The starting design was an antibody Fv modelled against an Acinetobacter protein containing a lysozyme inhibitor LprI-like N-terminal domain.

Target: MMKYLTNLIFYAFLSTSICSIAYAKCNQTDQLQTYSCMEQQLKTDKVKMNKIYQRIYQQYDAKNKALLEKAQKAWLSYRDAQCTELTGSLYYGAMGLASGFAHLDCEMNATQFRLKELTSLLEGQ

Starting design: VH: QITLKESGPTLVKPTQTLTLTCTFSGFSLSSSLVGVSWIRQPPGKALEWLASIYHWGPNQNNPSLKSRLTVTKDTSKNQVVLTMTNMDPVDTATYYCARLGFTRSGIPYMDVWGQGTLVTVSS VL: DIQMTQSPSSLSTSVGDRVTITCRASQGINNSLAWYQQKPGKAPKLLIYAASNLQSGVASRFSGSGSGTDFTFTISSLQPEDVATYFCQQLYKAPLTFGQGTKLEIK

Computed backbone of the complex, before any changes:
């Protein structure tokens, strides 16, 4: 897992590296502006994810709605454990803005992977 | 104008929990890429960093104080709250909150400090 | 943890003199170093950040230099109002740590 995530960050020019595209679009010479630019991209991705989730939810029957809710709650718990708790511990010594980038990158990757999963569920209808 | 002010009890007894509030104006943790730090200074002694809380993600607490420290924020009130359990006379100090800013290259600095509040821990 | 060692611990000199205070970090901190002035009963005041940048509103007689482990704070011409204790602080790695201070007095 850690080696895979690290390789995704350093070697990825593939479609799974949407975070690398966001880095290229955001000004990297001013770290405050780069952070704000990436944070806005994450906000946009979260909106997309929630929209797709709601479209799936509206199509599902009561049983599958309950299973989707269970899956989404589990994913939210995973994201918080990975991006807040684990990343916070690994970057504890790093001063503020570096820890902020680590957290933001983690959430962007998790959200983009979840977007792919939910899109597959929607298209299977 | 950016200001910070510490408030809370000035006298606590050993074993009690201290709760201090930093109220600030002129910036917001929800819209500014800054943090707020807590620092203390025992009388006649060096400054000691306690914790930092940021616009983003996880807080940083001084590991020498371990689970005794909790820092929370209420961005709608422009407040940061320090909670410190099991107070002891050695915790007697002036407690400060300060804004933690960053240069464009990400180098941190503490540019505005509150006036401080002396907390005495005594029977 | 990164230890910050200031030298000297106290200094007495004359108005108009050049004052030099040093700070040594126990490991490299790049330029993530600040200098503060603290007068009795008052909060610290930021003078220098990022080792060499003068804070807005601070007199130009104050300056800082260095990187890595060895840092220098200078007052080019001491004024009576500069009587205070001066601290360095590293902001490279948590826990953030301060020097023990240098008490500056006028003869």
């Amino acid at each position: 897992m850690m080696k895979y995530l690290t390789n995704l960050i350093f070697y990825a020019f593939l479609s799974t590296s949407i975070c690398s595209i966001a880095y290229a679009k955001c000004n990297q010479t001013d770290q405050l502006q780069t952070y704000s630019c990436m944070e806005q991209q994450l906000k946009t991705d979260k909106v997309k994810m929630n929209k797709i989730y709601q479209r799936i939810y509206q199509q599902y029957d009561a049983k599958n709605k309950a299973l989707l809710e269970k899956a989404q709650k589990a994913w939210l718990s995973y994201r918080d454990a990975q991006c807040t708790e684990l990343t916070g511990s690994l970057y504890y010594g790093a001063m503020g803005l570096a820890s902020g980038f680590a957290h933001l990158d983690c959430e962007m990757n998790a959200t983009q992977f979840r977007l792919k999963e939910l899109t597959s569920l929607l298209e299977g209808q | 104008q950016i200001t910070l002010k510490e408030s809370g009890p000035t006298l606590v007894k050993p074993t009690q929990t201290l709760t201090l509030t930093c109220t600030f104006s002129g910036f917001s943790l929800s819209s500014s890429l800054v943090g707020v730090s807590w620092i203390r200074q025992p009388p006649g002694k060096a400054l000691e960093w306690l914790a930092s809380i940021y616009h983003w993600g996880p807080n940083q607490n001084n590991p020498s104080l371990k689970s005794r420290l909790t820092v929370t924020k209420d961005t709608s009130k422009n407040q940061v709250v320090l909670t410190m359990t099991n107070m002891d006379p050695v915790d007697t100090a002036t407690y400060y909150c300060a804004r933690l800013g960053f240069t464009r290259s990400g180098i941190p600095y503490m540019d505005v400090w509150g006036q401080g509040t002396l907390v005495t821990v005594s029977s | 943890d990164i230890q910050m060692t200031q030298s000297p611990s106290s200094l007495s000199t004359s108005v108009g003199d050049r004052v030099t205070i040093t700070c040594r970090a126990s490991q490299g901190i790049n330029n993530s170093l600040a200098w503060y002035q603290q007068k009795p009963g008052k909060a610290p005041k930021l003078l220098i950040y990022a080792a060499s940048n003068l804070q807005s509103g601070v007199a130009s007689r104050f300056s800082g230099s260095g990187s890595g482990t060895d840092f220098t704070f200078t007052i080019s011409s001491l004024q009576p109002e500069d009587v205070a204790t001066y601290f360095c602080q590293q902001l490279y790695k948590a826990p953030l740590t301060f020097g023990q201070g240098t008490k500056l007095e006028i003869k």

All structures and binding effects here were computed, not measured in a laboratory. H: and L: mark the binder's heavy and light chains, each numbered sequentially; target residues have no prefix.

CDR-H2 lay across the target's helices, reaching Y35, E39 and G88, and joined CDR-L3 and CDR-H3 around the Y92–G96 loop. CDR-H3 also met D30 and Q31, while CDR-H1 rested on L32 and Y35.

## Variant 1

H:H55F, H:W56Y and H:Q60K altered CDR-H2. The histidine had hydrogen-bonded to E39, the tryptophan to S99, and the glutamine to the backbone of Y92 and A94. The variant came out behind the start in the prediction. It could not be placed reliably, leaving the cause open.

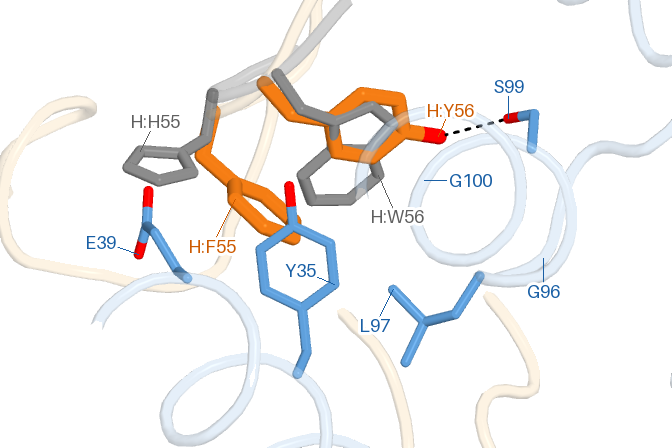
H:W56Y and H:H55F near Y35, E39 and S99, with old side chains gray, new ones orange and target residues blue. The close-ups each come from a single predicted structure, whose polar contacts are dashed; the text counts only contacts that most of the models share.

## Variant 2

H:H55F, at the E39 contact, was paired with H:S105G, where the serine's backbone had bonded to Q31. The predicted loss was large and the pose uncertain. Phenylalanine cannot make histidine's hydrogen bond, and glycine may have loosened CDR-H3.

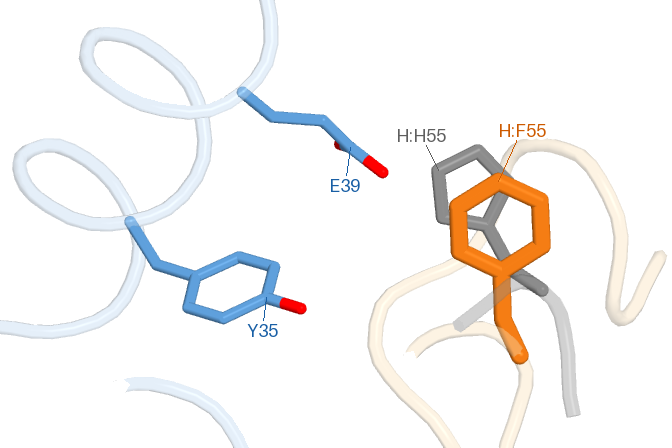
H:H55F beside Y35 and E39.

## Variant 3

H:H55N, H:W56Y and H:S105Y replaced the partners of E39, S99 and Q31, respectively. This combination underperformed in silico. With no dependable pose, the loss could not be traced to any one mutation.

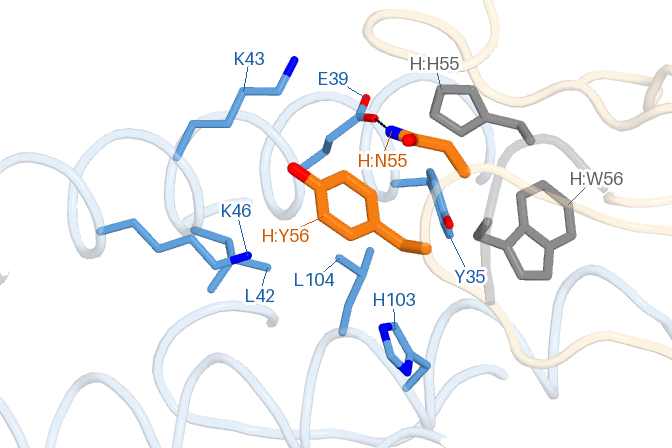
H:W56Y and H:H55N with Y35, E39 and H103.

## Variant 4

H:W56V alone removed the indole lying against Y35, G96, L97 and G100. It fell far behind in the prediction. No clear pose emerged, but valine was probably too small to cover that surface, and its side chain cannot bond to S99.

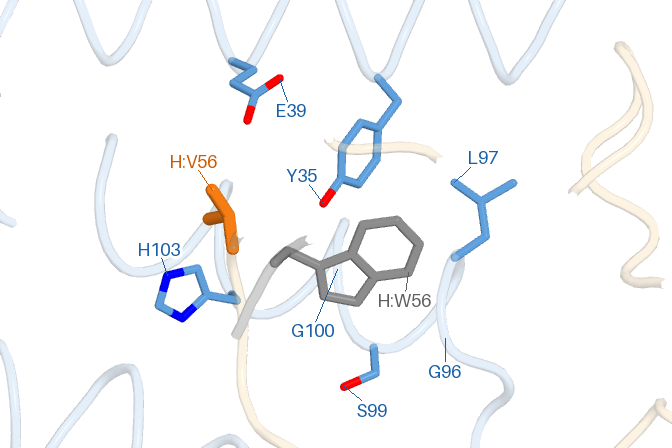
H:W56V among Y35, L97, S99 and G100.

## Variant 5

H:W56Y and H:S105G changed the residues bonded to S99 and Q31. A large predicted loss followed, without a trustworthy pose. Tyrosine may have substituted poorly for the broader indole, although the glycine could also have contributed.

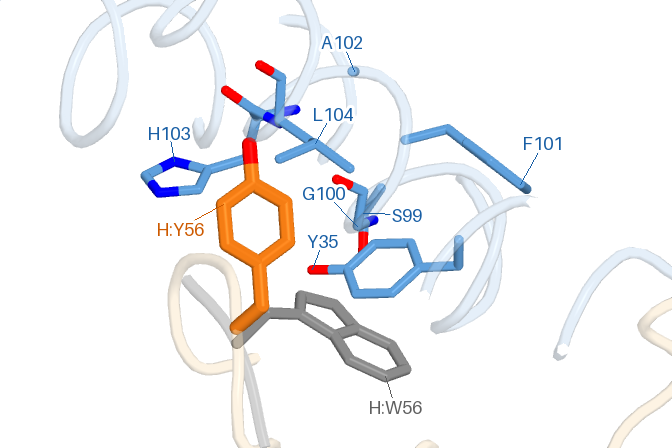
H:W56Y laid onto the earlier design's pose, near Y35, S99 and H103.

## Variant 6

H:P58F replaced a CDR-H2 proline that had touched only G88. It strongly outperformed the start in silico and was carried forward. The phenyl ring lay against T84, T87, G88, S99 and H103, apparently filling a space between helices that proline could not. H:L33 also gained contact with L97, H:H55 with Y35, and H:W56 added packing against S99, suggesting a snugger overall fit.

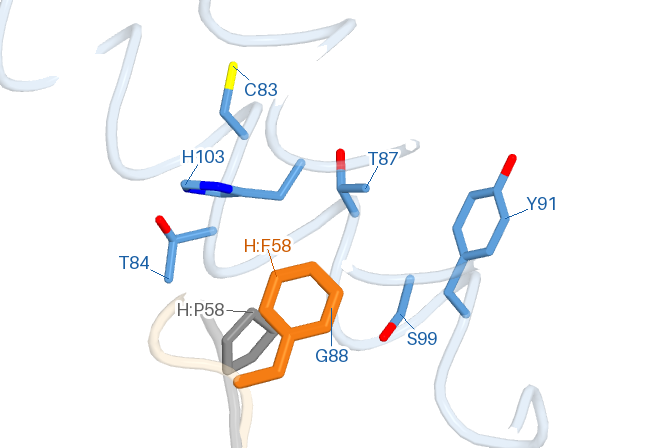
H:P58F among T84, T87, G88, S99 and H103.

## Variant 7

H:F58T exchanged that ring, alongside H:H55Y and H:S105Q at the E39 and Q31 hydrogen bonds. The prediction put it far behind the best design so far. Tyrosine still bonded to E39, but threonine only grazed G88, and glutamine made little contact with Q31. Both the lost packing and the lost backbone bond plausibly mattered.

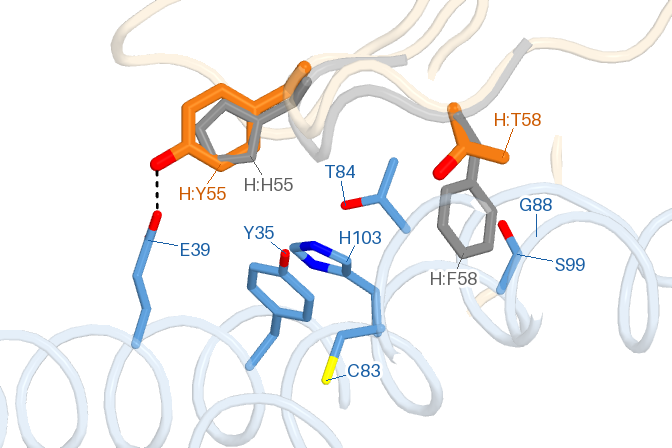
H:F58T and H:H55Y with Y35, E39, G88 and H103.

## Variant 8

H:L33E, H:H55M and L:A94R came together. The leucine had rested on L32, Y35 and L97, the histidine had bonded to E39, and the alanine had paired backbones with G93. The result was a large predicted loss with no settled pose. Charge on a hydrophobic patch, a missing hydrogen bond or crowding at the loop could each have contributed.

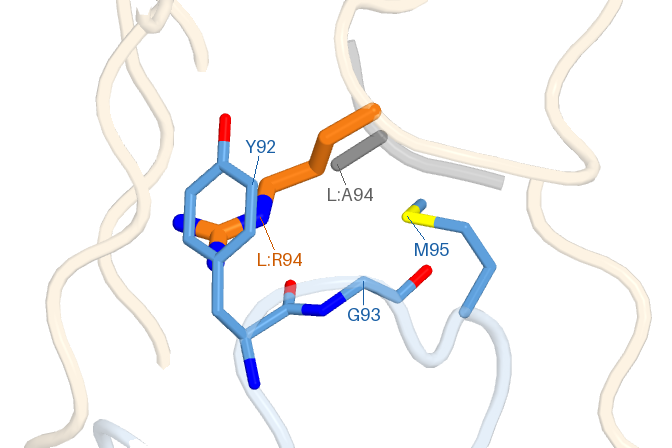
L:A94R laid onto the earlier design's pose, near Y92, G93 and M95.

## Variant 9

H:Q60K changed the glutamine bonded to the Y92 and A94 backbone, H:R104S an arginine against D30, and L:K93S a lysine brushing G93 and M95. The variant came out ahead in the prediction, and all three mutations were kept.

H:K60 added hydrogen bonds to the Y91 backbone and S99, and contact with M95; its ammonium group probably suited the loop's carbonyls. Both serines preserved the earlier contacts. Elsewhere, H:W49 reached M95, while H:Y54 and H:G106 bonded to the backbones of M95 and L97, respectively.

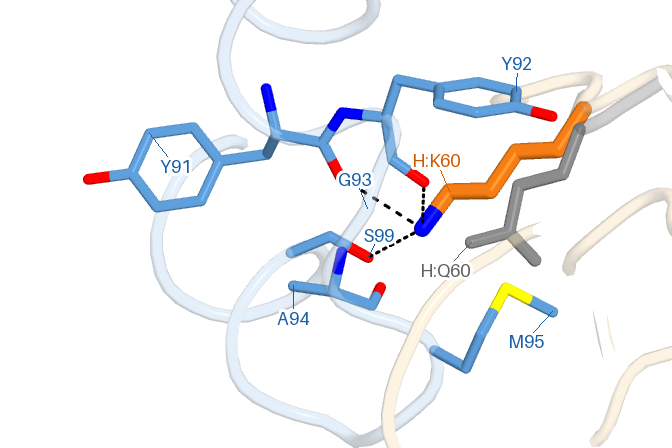
H:Q60K beside Y91, Y92, A94, M95 and S99.

## Variant 10

H:K60Q restored glutamine at the target loop, while H:S104L replaced the serine against D30 and Q31. The pair underperformed badly in silico. Leucine kept the serine's contacts, but the lysine's extra interactions vanished, as did those of H:W49, H:Y54 and H:G106. That pointed toward the lysine without isolating it.

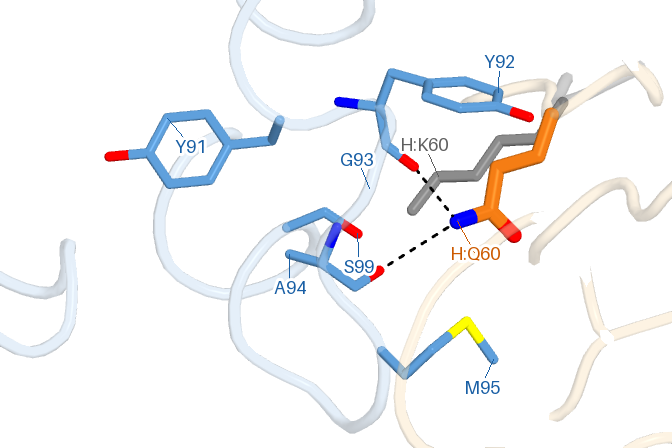
H:K60Q with Y91, Y92, A94 and S99.

## Variant 11

H:W56L replaced the tryptophan now spanning Y35, L97, S99, G100 and H103. The predicted loss was large. Leucine touched Y35, G100, H103 and L104 but gave up L97 and the S99 hydrogen bond, suggesting that hydrophobicity alone could not replace the indole's breadth and NH.

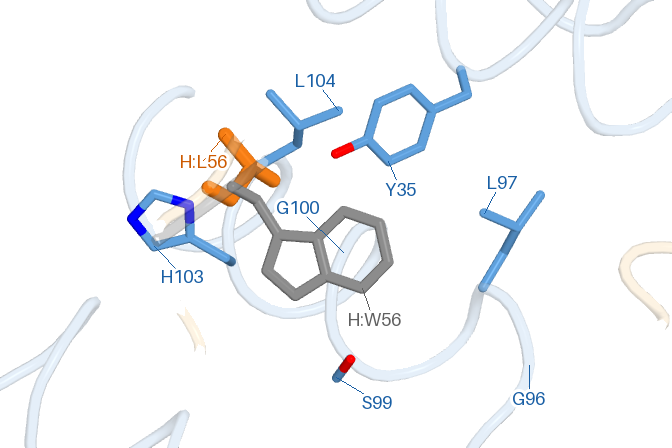
H:W56L among Y35, L97, S99, H103 and L104.

## Variant 12

H:H55L exchanged the histidine that leaned on Y35 and bonded to E39. It came out far behind in the prediction. Leucine contacted Y35, L97 and G100, and H:S32 picked up a bond to E39, but H:W49 and H:Y54 lost M95. The new packing apparently could not compensate for histidine's polar contact and the disturbed fit.

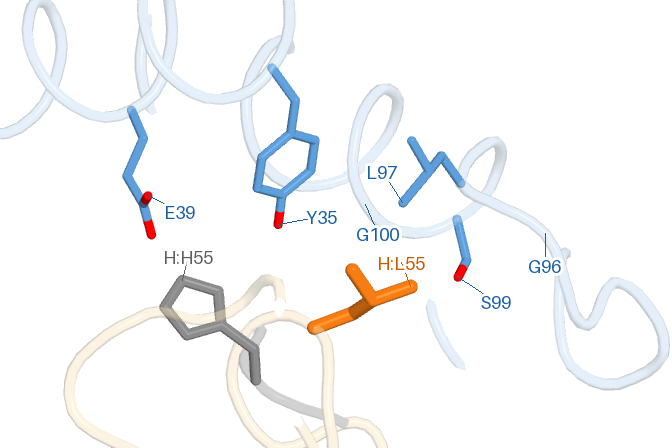
H:H55L near Y35, E39, L97 and G100.

## Variant 13

H:F102Y added a hydroxyl to the CDR-H3 ring on G96 and L97, and L:S93K restored lysine where serine skimmed G93 and M95. Together they produced a large predicted loss. Tyrosine kept the same partners and lysine rested on G93, so the local contacts explained little. H:W49 and H:Y54 lost M95 and H:W56 lost L97, perhaps reflecting a shift across the interface.

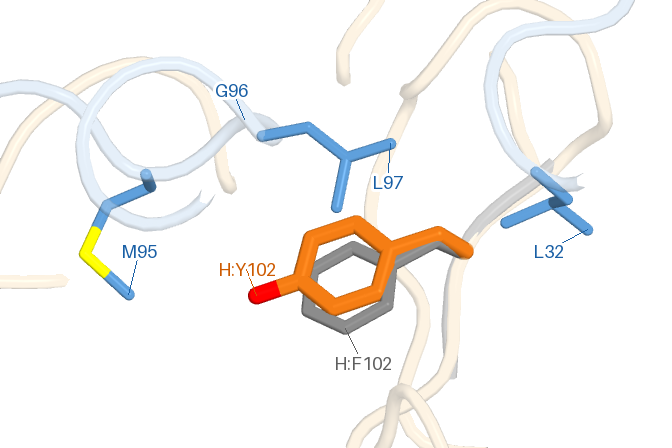
H:F102Y near G96 and L97, with the old binder laid onto the new pose.

## Variant 14

L:S93T and L:L96P changed CDR-L3, where the serine lightly touched G93 and M95 and the leucine lay against M95. This brought a predicted gain, and both were retained. Threonine bonded to the G93 backbone, while proline kept the M95 contact and may have stiffened the CDR. These effects seemingly outweighed the loss of H:W49's contact with M95 and H:K60's bond to S99.

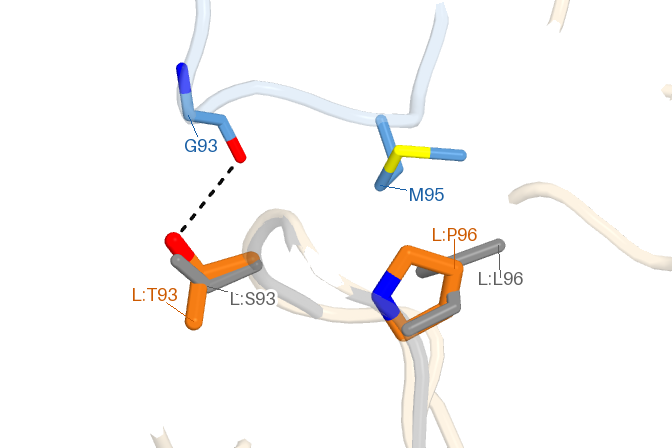
L:S93T and L:L96P beside G93 and M95.

## Variant 15

H:Y54V replaced the CDR-H2 tyrosine bonded to the M95 backbone. In silico, it greatly underperformed the best design so far. Valine made no lasting target contact, and H:L33, H:S104 and H:G106 also lost interactions, although L:Y92 gained a backbone bond to M95. Tyrosine's reach and hydroxyl probably helped seat the binder.

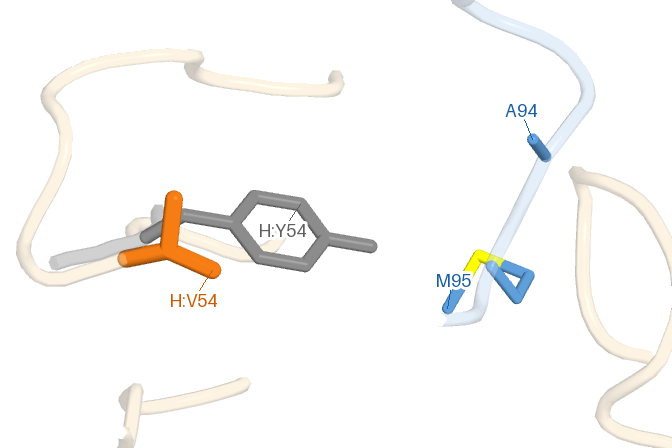
H:Y54V near A94 and M95.

## Variant 16

H:H55V, H:F102V and L:A94L changed the partner of E39, the ring on G96 and L97, and the alanine against Y92, G93 and M95. The prediction left this variant far behind, its placement unresolved. The valines may have sacrificed contacts, and leucine may have crowded the close backbone pairing.

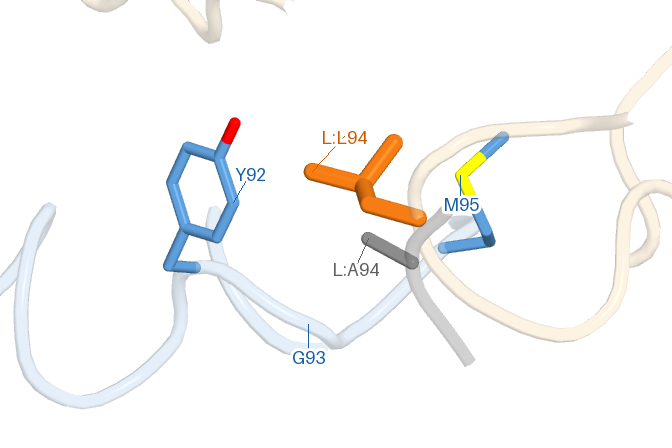
L:A94L with Y92, G93 and M95.

## Variant 17

H:F102I, H:P108A and L:P96L replaced the phenylalanine on G96 and L97 and two prolines touching M95. The predicted loss was again large, with no reliable pose. Losing the flat ring or relaxing either CDR3 could have been responsible.

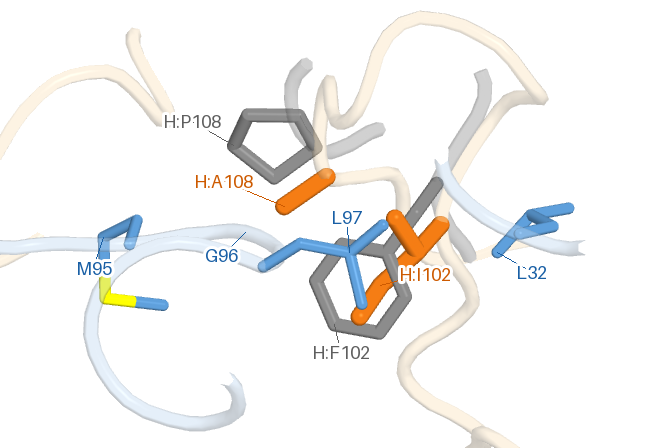
H:F102I and H:P108A near M95, G96 and L97.

## The resulting design

Variant 14 was best overall, far ahead of the start in the prediction and with a confidently modelled interface. It carried H:P58F, H:Q60K, H:R104S, L:K93T and L:L96P.

Final design: VH: QITLKESGPTLVKPTQTLTLTCTFSGFSLSSSLVGVSWIRQPPGKALEWLASIYHWGFNKNNPSLKSRLTVTKDTSKNQVVLTMTNMDPVDTATYYCARLGFTSSGIPYMDVWGQGTLVTVSS VL: DIQMTQSPSSLSTSVGDRVTITCRASQGINNSLAWYQQKPGKAPKLLIYAASNLQSGVASRFSGSGSGTDFTFTISSLQPEDVATYFCQQLYTAPPTFGQGTKLEIK

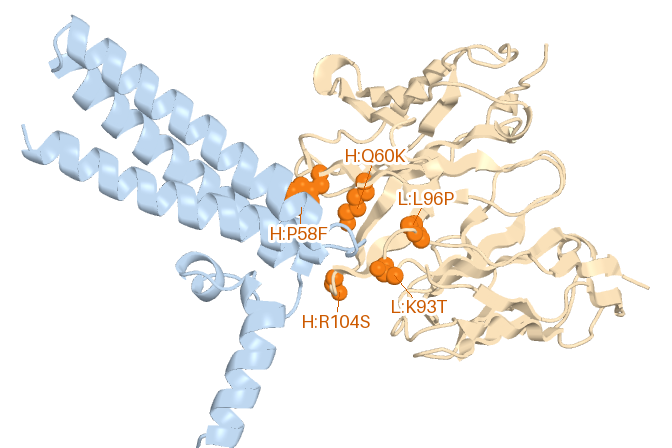
The final complex, with the target pale blue, the binder pale orange and side chains that differ from the start as orange spheres.

The predictions favored an aromatic CDR-H2, with support from single mutations: phenylalanine at H:58 between the helices, tryptophan at H:56 spanning Y35 and L97 while bonding to S99, histidine at H:55 for E39, and tyrosine at H:54 for the M95 backbone. Aliphatic replacements at H:54, H:55 and H:56 were the clearest changes to avoid.

Less directly, combined mutations favored lysine at H:60 and threonine at L:93 for the target loop's backbone, with phenylalanine at H:102 and prolines at H:108 and L:96 around M95–L97. H:104 and H:105 held Q31 through their backbones, with serine at both in the best design. The predictions also tentatively favored keeping H:33 hydrophobic and L:94 small, avoiding charge at the former and bulk at the latter.